# Shaping a nanobody against a thioesterase domain-containing protein

The target is a thioesterase domain-containing protein from Bdellovibrionota.

Target sequence (possibly a single domain): MSVAQPVNPFLAQMGIKLLKWEEGYAEFEMPIQTWHMNRQGALQGGVVSTLVDAACGYAGFYAPPGQPEVHGVTITLNVNFVSSTNSGVLKAVAKKIGGGRKIFFSEAQVFTETGVLIASGQGSFKYRTK

Starting nanobody, numbered sequentially along the chain: QVQLVETGGGLVQPGGSLRLSCTASGFTVSGRVATWYRQAPGKQRELVAVILSDGDKTNYTDSVRGRFTISRDNTKNMVYLQMNSLKPEDTAVYYCNVFSAGSWGQGTQVTVSS

Predicted starting complex, target first:
Amino acid sequence: MSVAQPVNPFLAQMGIKLLKWEEGYAEFEMPIQTWHMNRQGALQGGVVSTLVDAACGYAGFYAPPGQPEVHGVTITLNVNFVSSTNSGVLKAVAKKIGGGRKIFFSEAQVFTETGVLIASGQGSFKYRTK
Amino acid sequence: QVQLVETGGGLVQPGGSLRLSCTASGFTVSGRVATWYRQAPGKQRELVAVILSDGDKTNYTDSVRGRFTISRDNTKNMVYLQMNSLKPEDTAVYYCNVFSAGSWGQGTQVTVSS
């Protein structure tokens, strides 16, 4: 049973799909496509960073069903690129690790479908209150 | 309240075995990515093992492949790390991370020494 996809043209264009979305937790997948590659035939760092940003942000911007959408912006994003791949499906998992009324922090990890760690990252995000 | 508690660590001789347990409360482990990390003094926390959200796919860092096994028991709401053929290099505090909201647990100390 699939999760309803929030409207986000950039993520849709990238092929990034939300798999699970709960309070403080988000899980995404992205099938790897040839246009995701850099000149060396490895995943472009910006593609992986987009996945980390989406997962980290959604983990903290969760709105329960029937509640107004929660919006905001990325303040910082740090990504460690651990290893490389050029095929298959990436899975990103993220959790909210702390924060307050205005700002939250999340961490994420990106694995291949066989469990190889591709990247890890952290981000800080600001809630948009008006 | 979301909490992760690691248990099962201890002192063992090289070649010995230990089974670590991670008890989750405030959420269920079923259908979630779970990991074990370890941290030796003065070193960064490193991934040891992962079990993906479908439950059938696991992976390990090269130094433990073939010796360690990650698993979960959805009935008991627990994640395990079976550690066989332990080496002094495996000495560290071990942490589980079952991806849900909340902080890391306190970890459990594993010491491999003759």

All structures and outcomes here are computed predictions, not measurements.

## The three binding loops

Q: Binder Val33 in CDR1 rests on target Val93, and the backbone of binder Gly102 in CDR3 hydrogen-bonds to target Lys95. What do p.Val33Asn and p.Gly102Asn do together?

A: The pair ranks far worse, so the starting design remains the reference, the best so far on which each step builds. No reliable binding pose emerges. Losing a nonpolar contact or glycine's flexibility could be responsible.

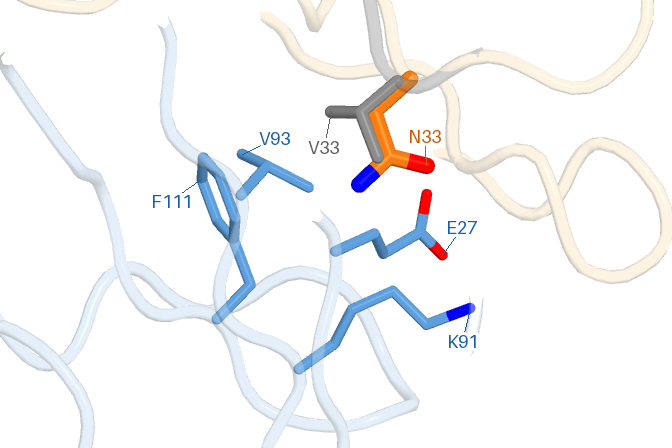
The p.Val33Asn variant is overlaid on the earlier pose, with the old side chain gray, the new one orange and target Glu27, Lys91, Val93 and Phe111 blue. Here and below, any dashes link polar atoms that lie close in one sampled model; some don't hold up in repeat predictions, and the text doesn't count them.

Q: Binder Leu52 in CDR2 touches target Phe111, Glu113 and Gly115. How does p.Leu52Met fare?

A: It ranks better and becomes the reference. Methionine keeps the Phe111 and Gly115 contacts. Binder Val33 now reaches target Phe111, while binder Ser53 loses its hydrogen bond to target Glu27. An unbranched, flexible chain may settle more easily on this surface.

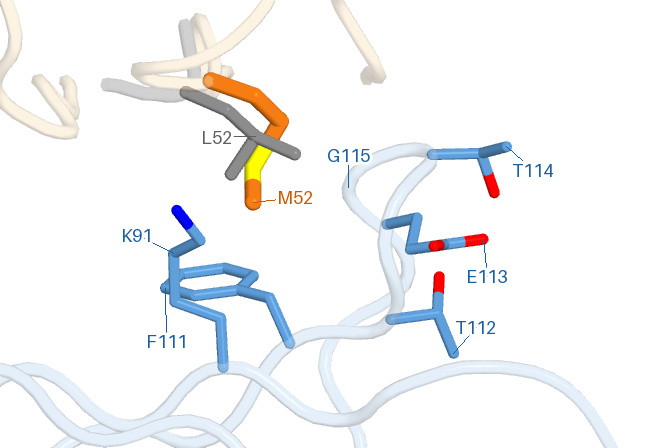
The p.Leu52Met site lies beside target Phe111, Glu113 and Gly115.

Q: Binder Phe99 in CDR3 lies against target Tyr25, Val93, Ala94 and Gln109. What follows from p.Phe99Trp?

A: This step ranks far better and is carried forward. Tryptophan retains those contacts and adds target Lys95 and Glu107. Its larger ring system probably covers the target's strands more fully.

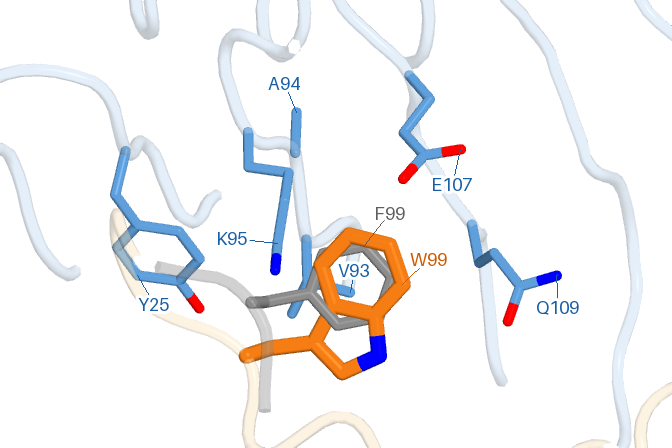
Target Tyr25, Val93, Lys95, Glu107 and Gln109 surround p.Phe99Trp.

## Around CDR3 and CDR1

Q: Binder Ala101 touches target Gly24. What is the effect of p.Ala101Pro?

A: The design ranks about the same, and the reference stays. Proline meets target Glu22 and Tyr25, and the backbone of binder Trp99 gains a hydrogen bond to that tyrosine. These contacts bring no clear advantage.

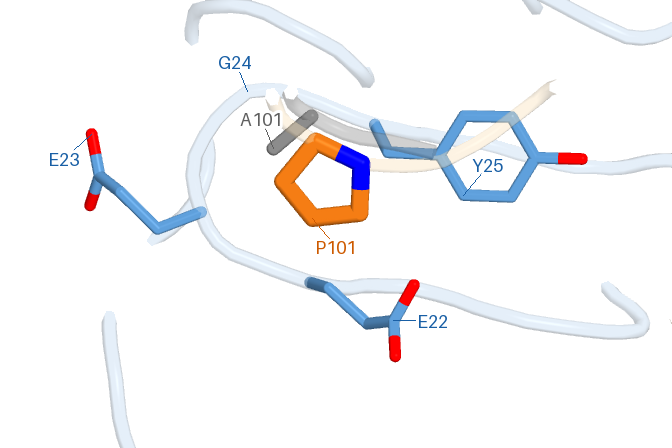
The p.Ala101Pro site appears with target Glu22, Gly24 and Tyr25.

Q: Binder Ser100 only grazes target Tyr25 and Lys95. Does p.Ser100Ile matter?

A: It ranks worse and is dropped. Isoleucine makes the same faint contacts, while binder Gly102 gains a backbone-to-backbone hydrogen bond with target Lys96. The contacts do not explain the decline.

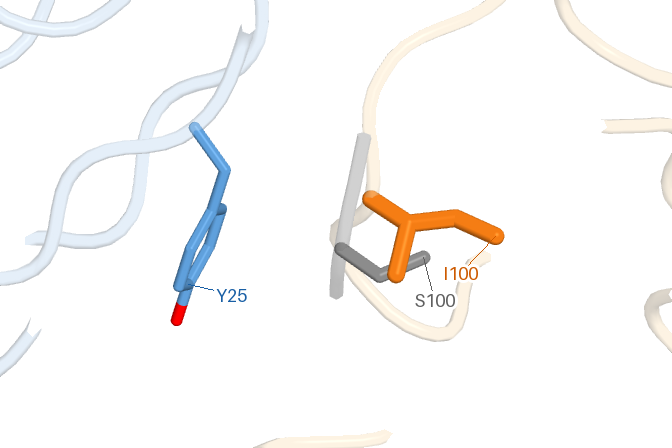
Target Tyr25 is shown beside p.Ser100Ile.

Q: Binder Val33 still sits against target Val93. What happens with p.Val33Trp?

A: The variant ranks far worse, so valine stays. Tryptophan hydrogen-bonds to target Glu27 and touches Lys91, Val93 and Phe111. Meanwhile, binder Met52 trades target Lys91 and Phe111 for Glu113 and Thr114, suggesting that the bulky ring crowds it out of place.

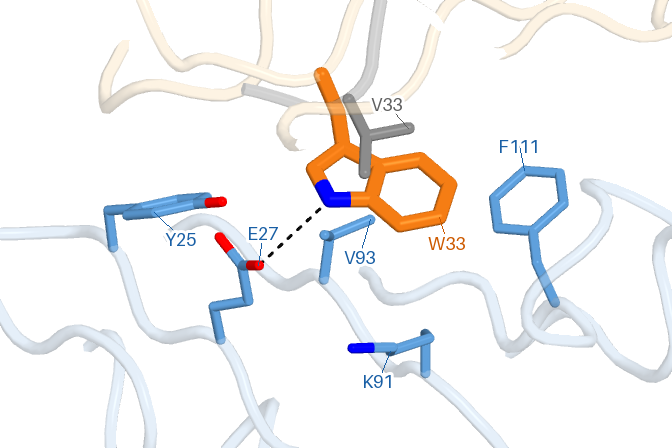
Target Glu27, Lys91, Val93 and Phe111 frame p.Val33Trp.

Q: How does p.Ala101Thr compare, replacing the binder alanine that contacts target Gly24?

A: It ranks roughly level with the reference and is not kept. Threonine hydrogen-bonds to the backbone of target Glu23. Together with the proline result, this suggests a tolerant position.

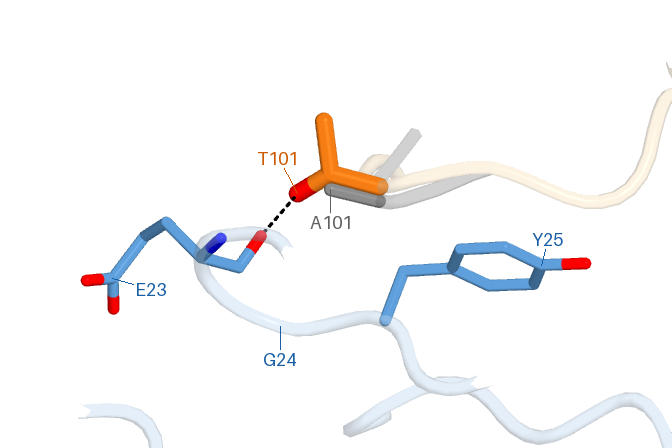
The p.Ala101Thr site appears with target Glu23, Gly24 and Tyr25.

Q: What does p.Ser100Asp do where the binder's serine brushes target Tyr25 and Lys95?

A: This mutation ranks worse, leaving the reference unchanged. Aspartate only skims target Gly24, Tyr25 and Lys95, and binder Arg32 now lies near the likewise positive target Lys20. Since isoleucine also loses ground, serine's small size may suit the loop's shape.

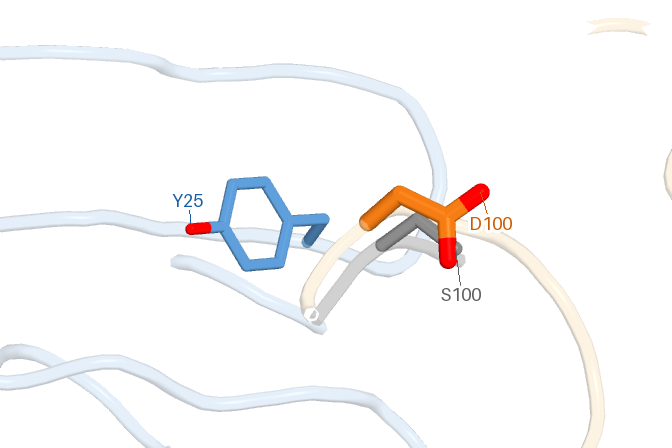
Target Tyr25 is drawn next to p.Ser100Asp.

Q: Binder Val33 contacts target Val93, while binder Ser103 scarcely reaches target Lys95. What comes of p.Val33Ile with p.Ser103Pro?

A: Together they rank better and form the new reference. Isoleucine rests on target Phe111, and proline remains marginal to Lys95. Binder Arg32 gains contact with target Lys20, binder Met52 reaches target Glu113, and the backbone of binder Val98 hydrogen-bonds to target Lys95. Binder Trp99 and Ala101 lose their packing with target Glu107 and Gly24, respectively. A modestly larger nonpolar group or a stiffer CDR3 could help, but neither mutation is tested alone.

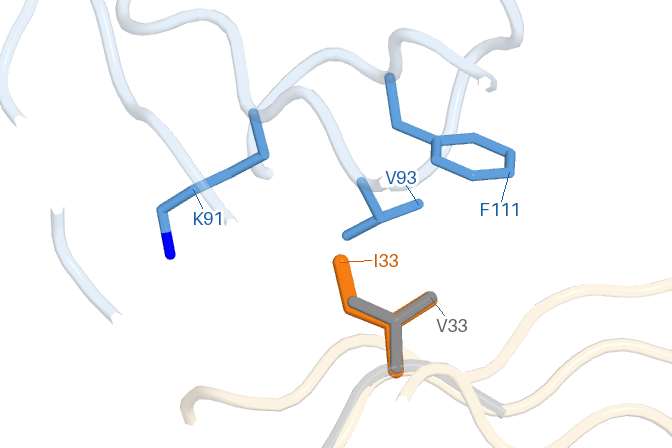
Target Lys91, Val93 and Phe111 accompany p.Val33Ile.

## Across the target's strands

Q: Binder Met52 now touches target Lys91, Phe111, Glu113 and Gly115. Where does p.Met52Phe rank?

A: Far worse, and methionine is retained. The nanobody cannot be placed with confidence. A rigid ring may not fit where the aliphatic chains of leucine and methionine do.

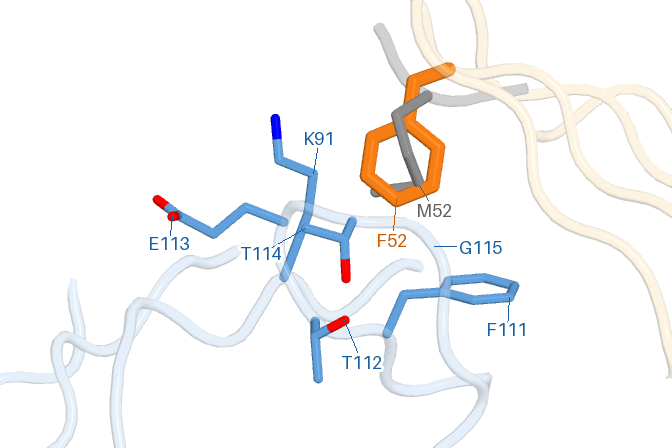
The p.Met52Phe site is shown with target Lys91, Phe111, Glu113 and Gly115.

Q: Binder Thr35 in CDR1 lightly contacts target Gln109 and Phe111. What does p.Thr35Tyr bring?

A: The design ranks far worse and is set aside. Its pose is uncertain, possibly because tyrosine needs more room than this site offers.

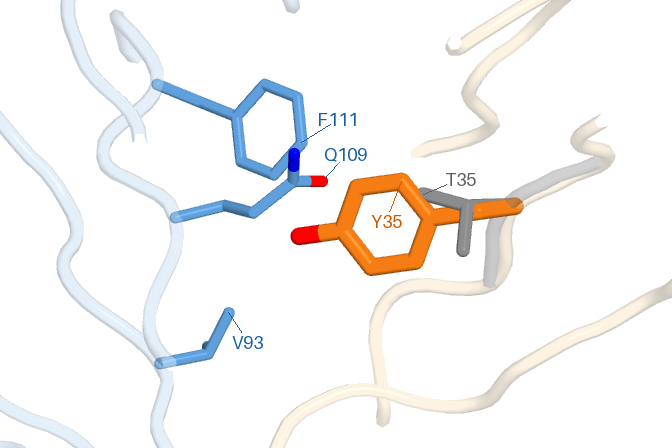
Overlaid on the earlier pose, p.Thr35Tyr appears with target Val93, Gln109 and Phe111.

Q: Binder Trp99 covers target Tyr25, Val93, Ala94, Lys95 and Gln109, with a backbone hydrogen bond to Tyr25. Binder Pro103 grazes target Lys95. What if p.Trp99Phe and p.Pro103Ser are combined?

A: The combination ranks far worse, so the reference holds. Phenylalanine loses the Lys95 contact and the Tyr25 hydrogen bond, while serine stays peripheral. The backbones of binder Val98 and Gly102 release target Lys95, and binder Arg32 leaves target Lys20. The earlier single mutation at position 99 suggests that the smaller ring explains much of this.

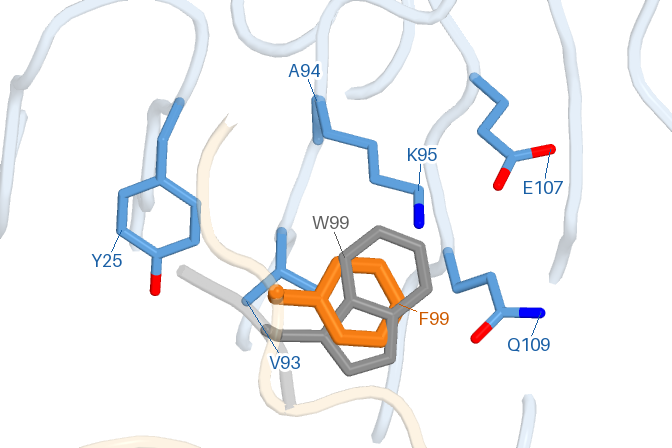
Target Tyr25, Val93, Lys95 and Gln109 surround p.Trp99Phe.

Q: Binder Arg32 leans on target Lys20 and forms a salt bridge with target Glu22. How does p.Arg32Phe fare?

A: It ranks about the same, and arginine stays. Phenylalanine lies against target Lys20 and Tyr25, and binder Trp99 regains target Glu107. The new packing may offset the lost salt bridge.

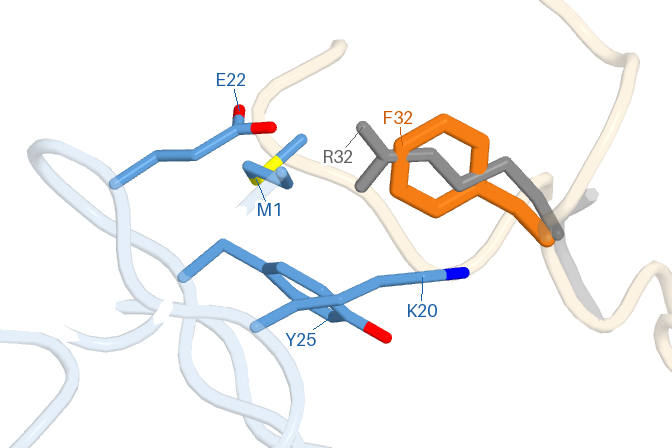
The p.Arg32Phe site appears with target Lys20, Glu22 and Tyr25.

## CDR2 and its surroundings

Q: Binder Asn59 touches target Gly115 and hydrogen-bonds to its backbone. What is the result of p.Asn59Ile?

A: This step ranks far worse and is discarded. No dependable pose is predicted. Isoleucine's side chain cannot form the hydrogen bond, which may help anchor CDR2 to this target loop.

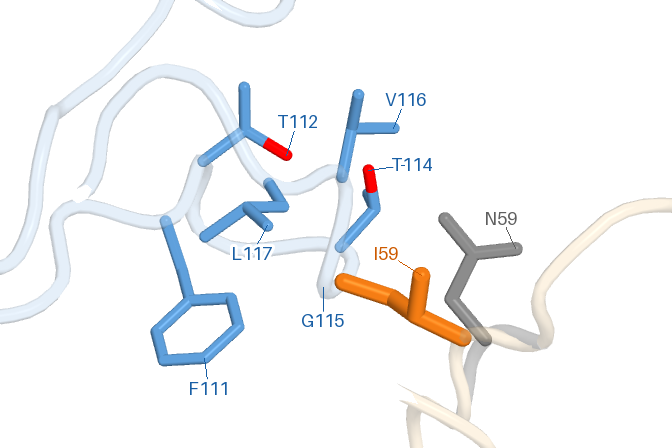
Overlaid on the earlier pose, p.Asn59Ile is shown near target Thr114, Gly115 and Leu117.

Q: Binder Asp54 forms a salt bridge with target Lys91, and the backbone of binder Val98 in CDR3 hydrogen-bonds to target Lys95. What about p.Asp54Tyr with p.Val98Leu?

A: The pair ranks far worse and is not kept. Neither new residue contacts the target consistently. Binder Ile33 gains target Val93, and binder Trp99 gains target Glu107 and Ala108 but loses its hydrogen bond to Tyr25. Binder Arg32 leaves target Lys20. The lost polar links may outweigh the added packing, though each mutation's share is unknown.

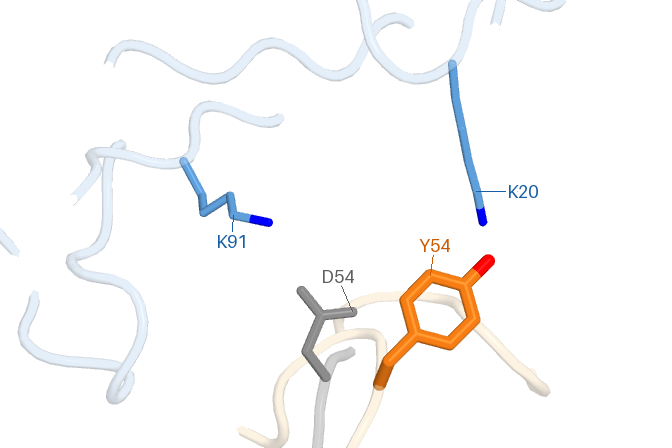
Target Lys20 and Lys91 are drawn with p.Asp54Tyr.

Q: Binder Lys57 rests on target Thr114, which binder Thr58 only brushes. How do p.Lys57Glu and p.Thr58Ile fare together?

A: They rank far worse, and the reference stands. Both local contacts persist, but binder Arg32 loses target Lys20 and binder Val98 loses its hydrogen bond to target Lys95. Repulsion between the new glutamate and target Glu113 is conceivable, although the local contacts offer no explanation and neither mutation is isolated.

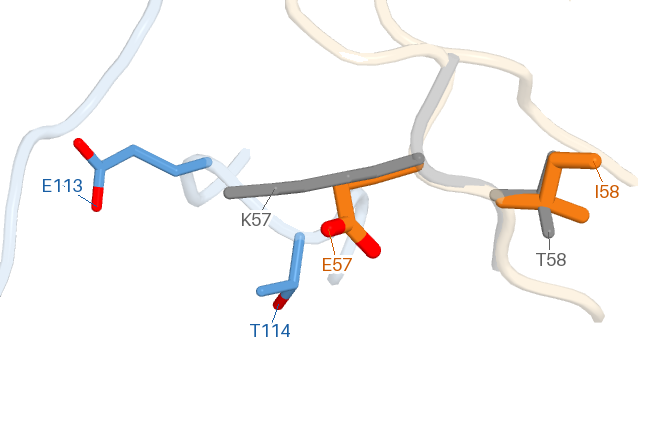
Target Glu113 and Thr114 appear beside p.Lys57Glu and p.Thr58Ile.

## The whole interface

The best design carries p.Val33Ile, p.Leu52Met, p.Phe99Trp and p.Ser103Pro. It ranks far better than the start and has a confidently predicted interface.

Final sequence: QVQLVETGGGLVQPGGSLRLSCTASGFTVSGRIATWYRQAPGKQRELVAVIMSDGDKTNYTDSVRGRFTISRDNTKNMVYLQMNSLKPEDTAVYYCNVWSAGPWGQGTQVTVSS

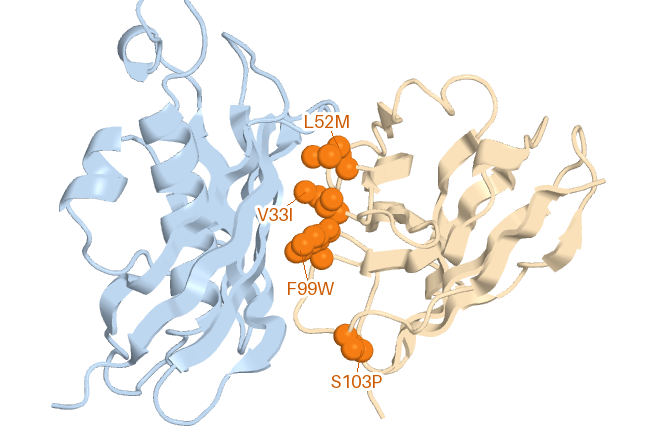
The final complex shows the target in pale blue and the binder in pale orange, with side chains that differ from the start as orange spheres.

The predictions favor tryptophan at binder position 99, spread across the target's strands, and flexible methionine at 52, beside target Phe111. They also favor a medium-sized nonpolar residue at binder position 33, with isoleucine supported only alongside Pro103.

Around this core, the favored design keeps binder Asn59 bonded to target Gly115, binder Asp54 paired with target Lys91, binder Lys57 against target Thr114, and CDR3 hydrogen-bonded to target Lys95. Binder framework residues Tyr37, Leu47 and Trp104 meet target Gln109, Leu117 and Glu107, respectively, but remain untested.

Binder positions 32 and 101 tolerate the replacements tried, while serine is preferred at 100. The predictions disfavor large aromatic side chains at binder positions 33, 35 and 52, and the exchange of polar Asn59 for isoleucine.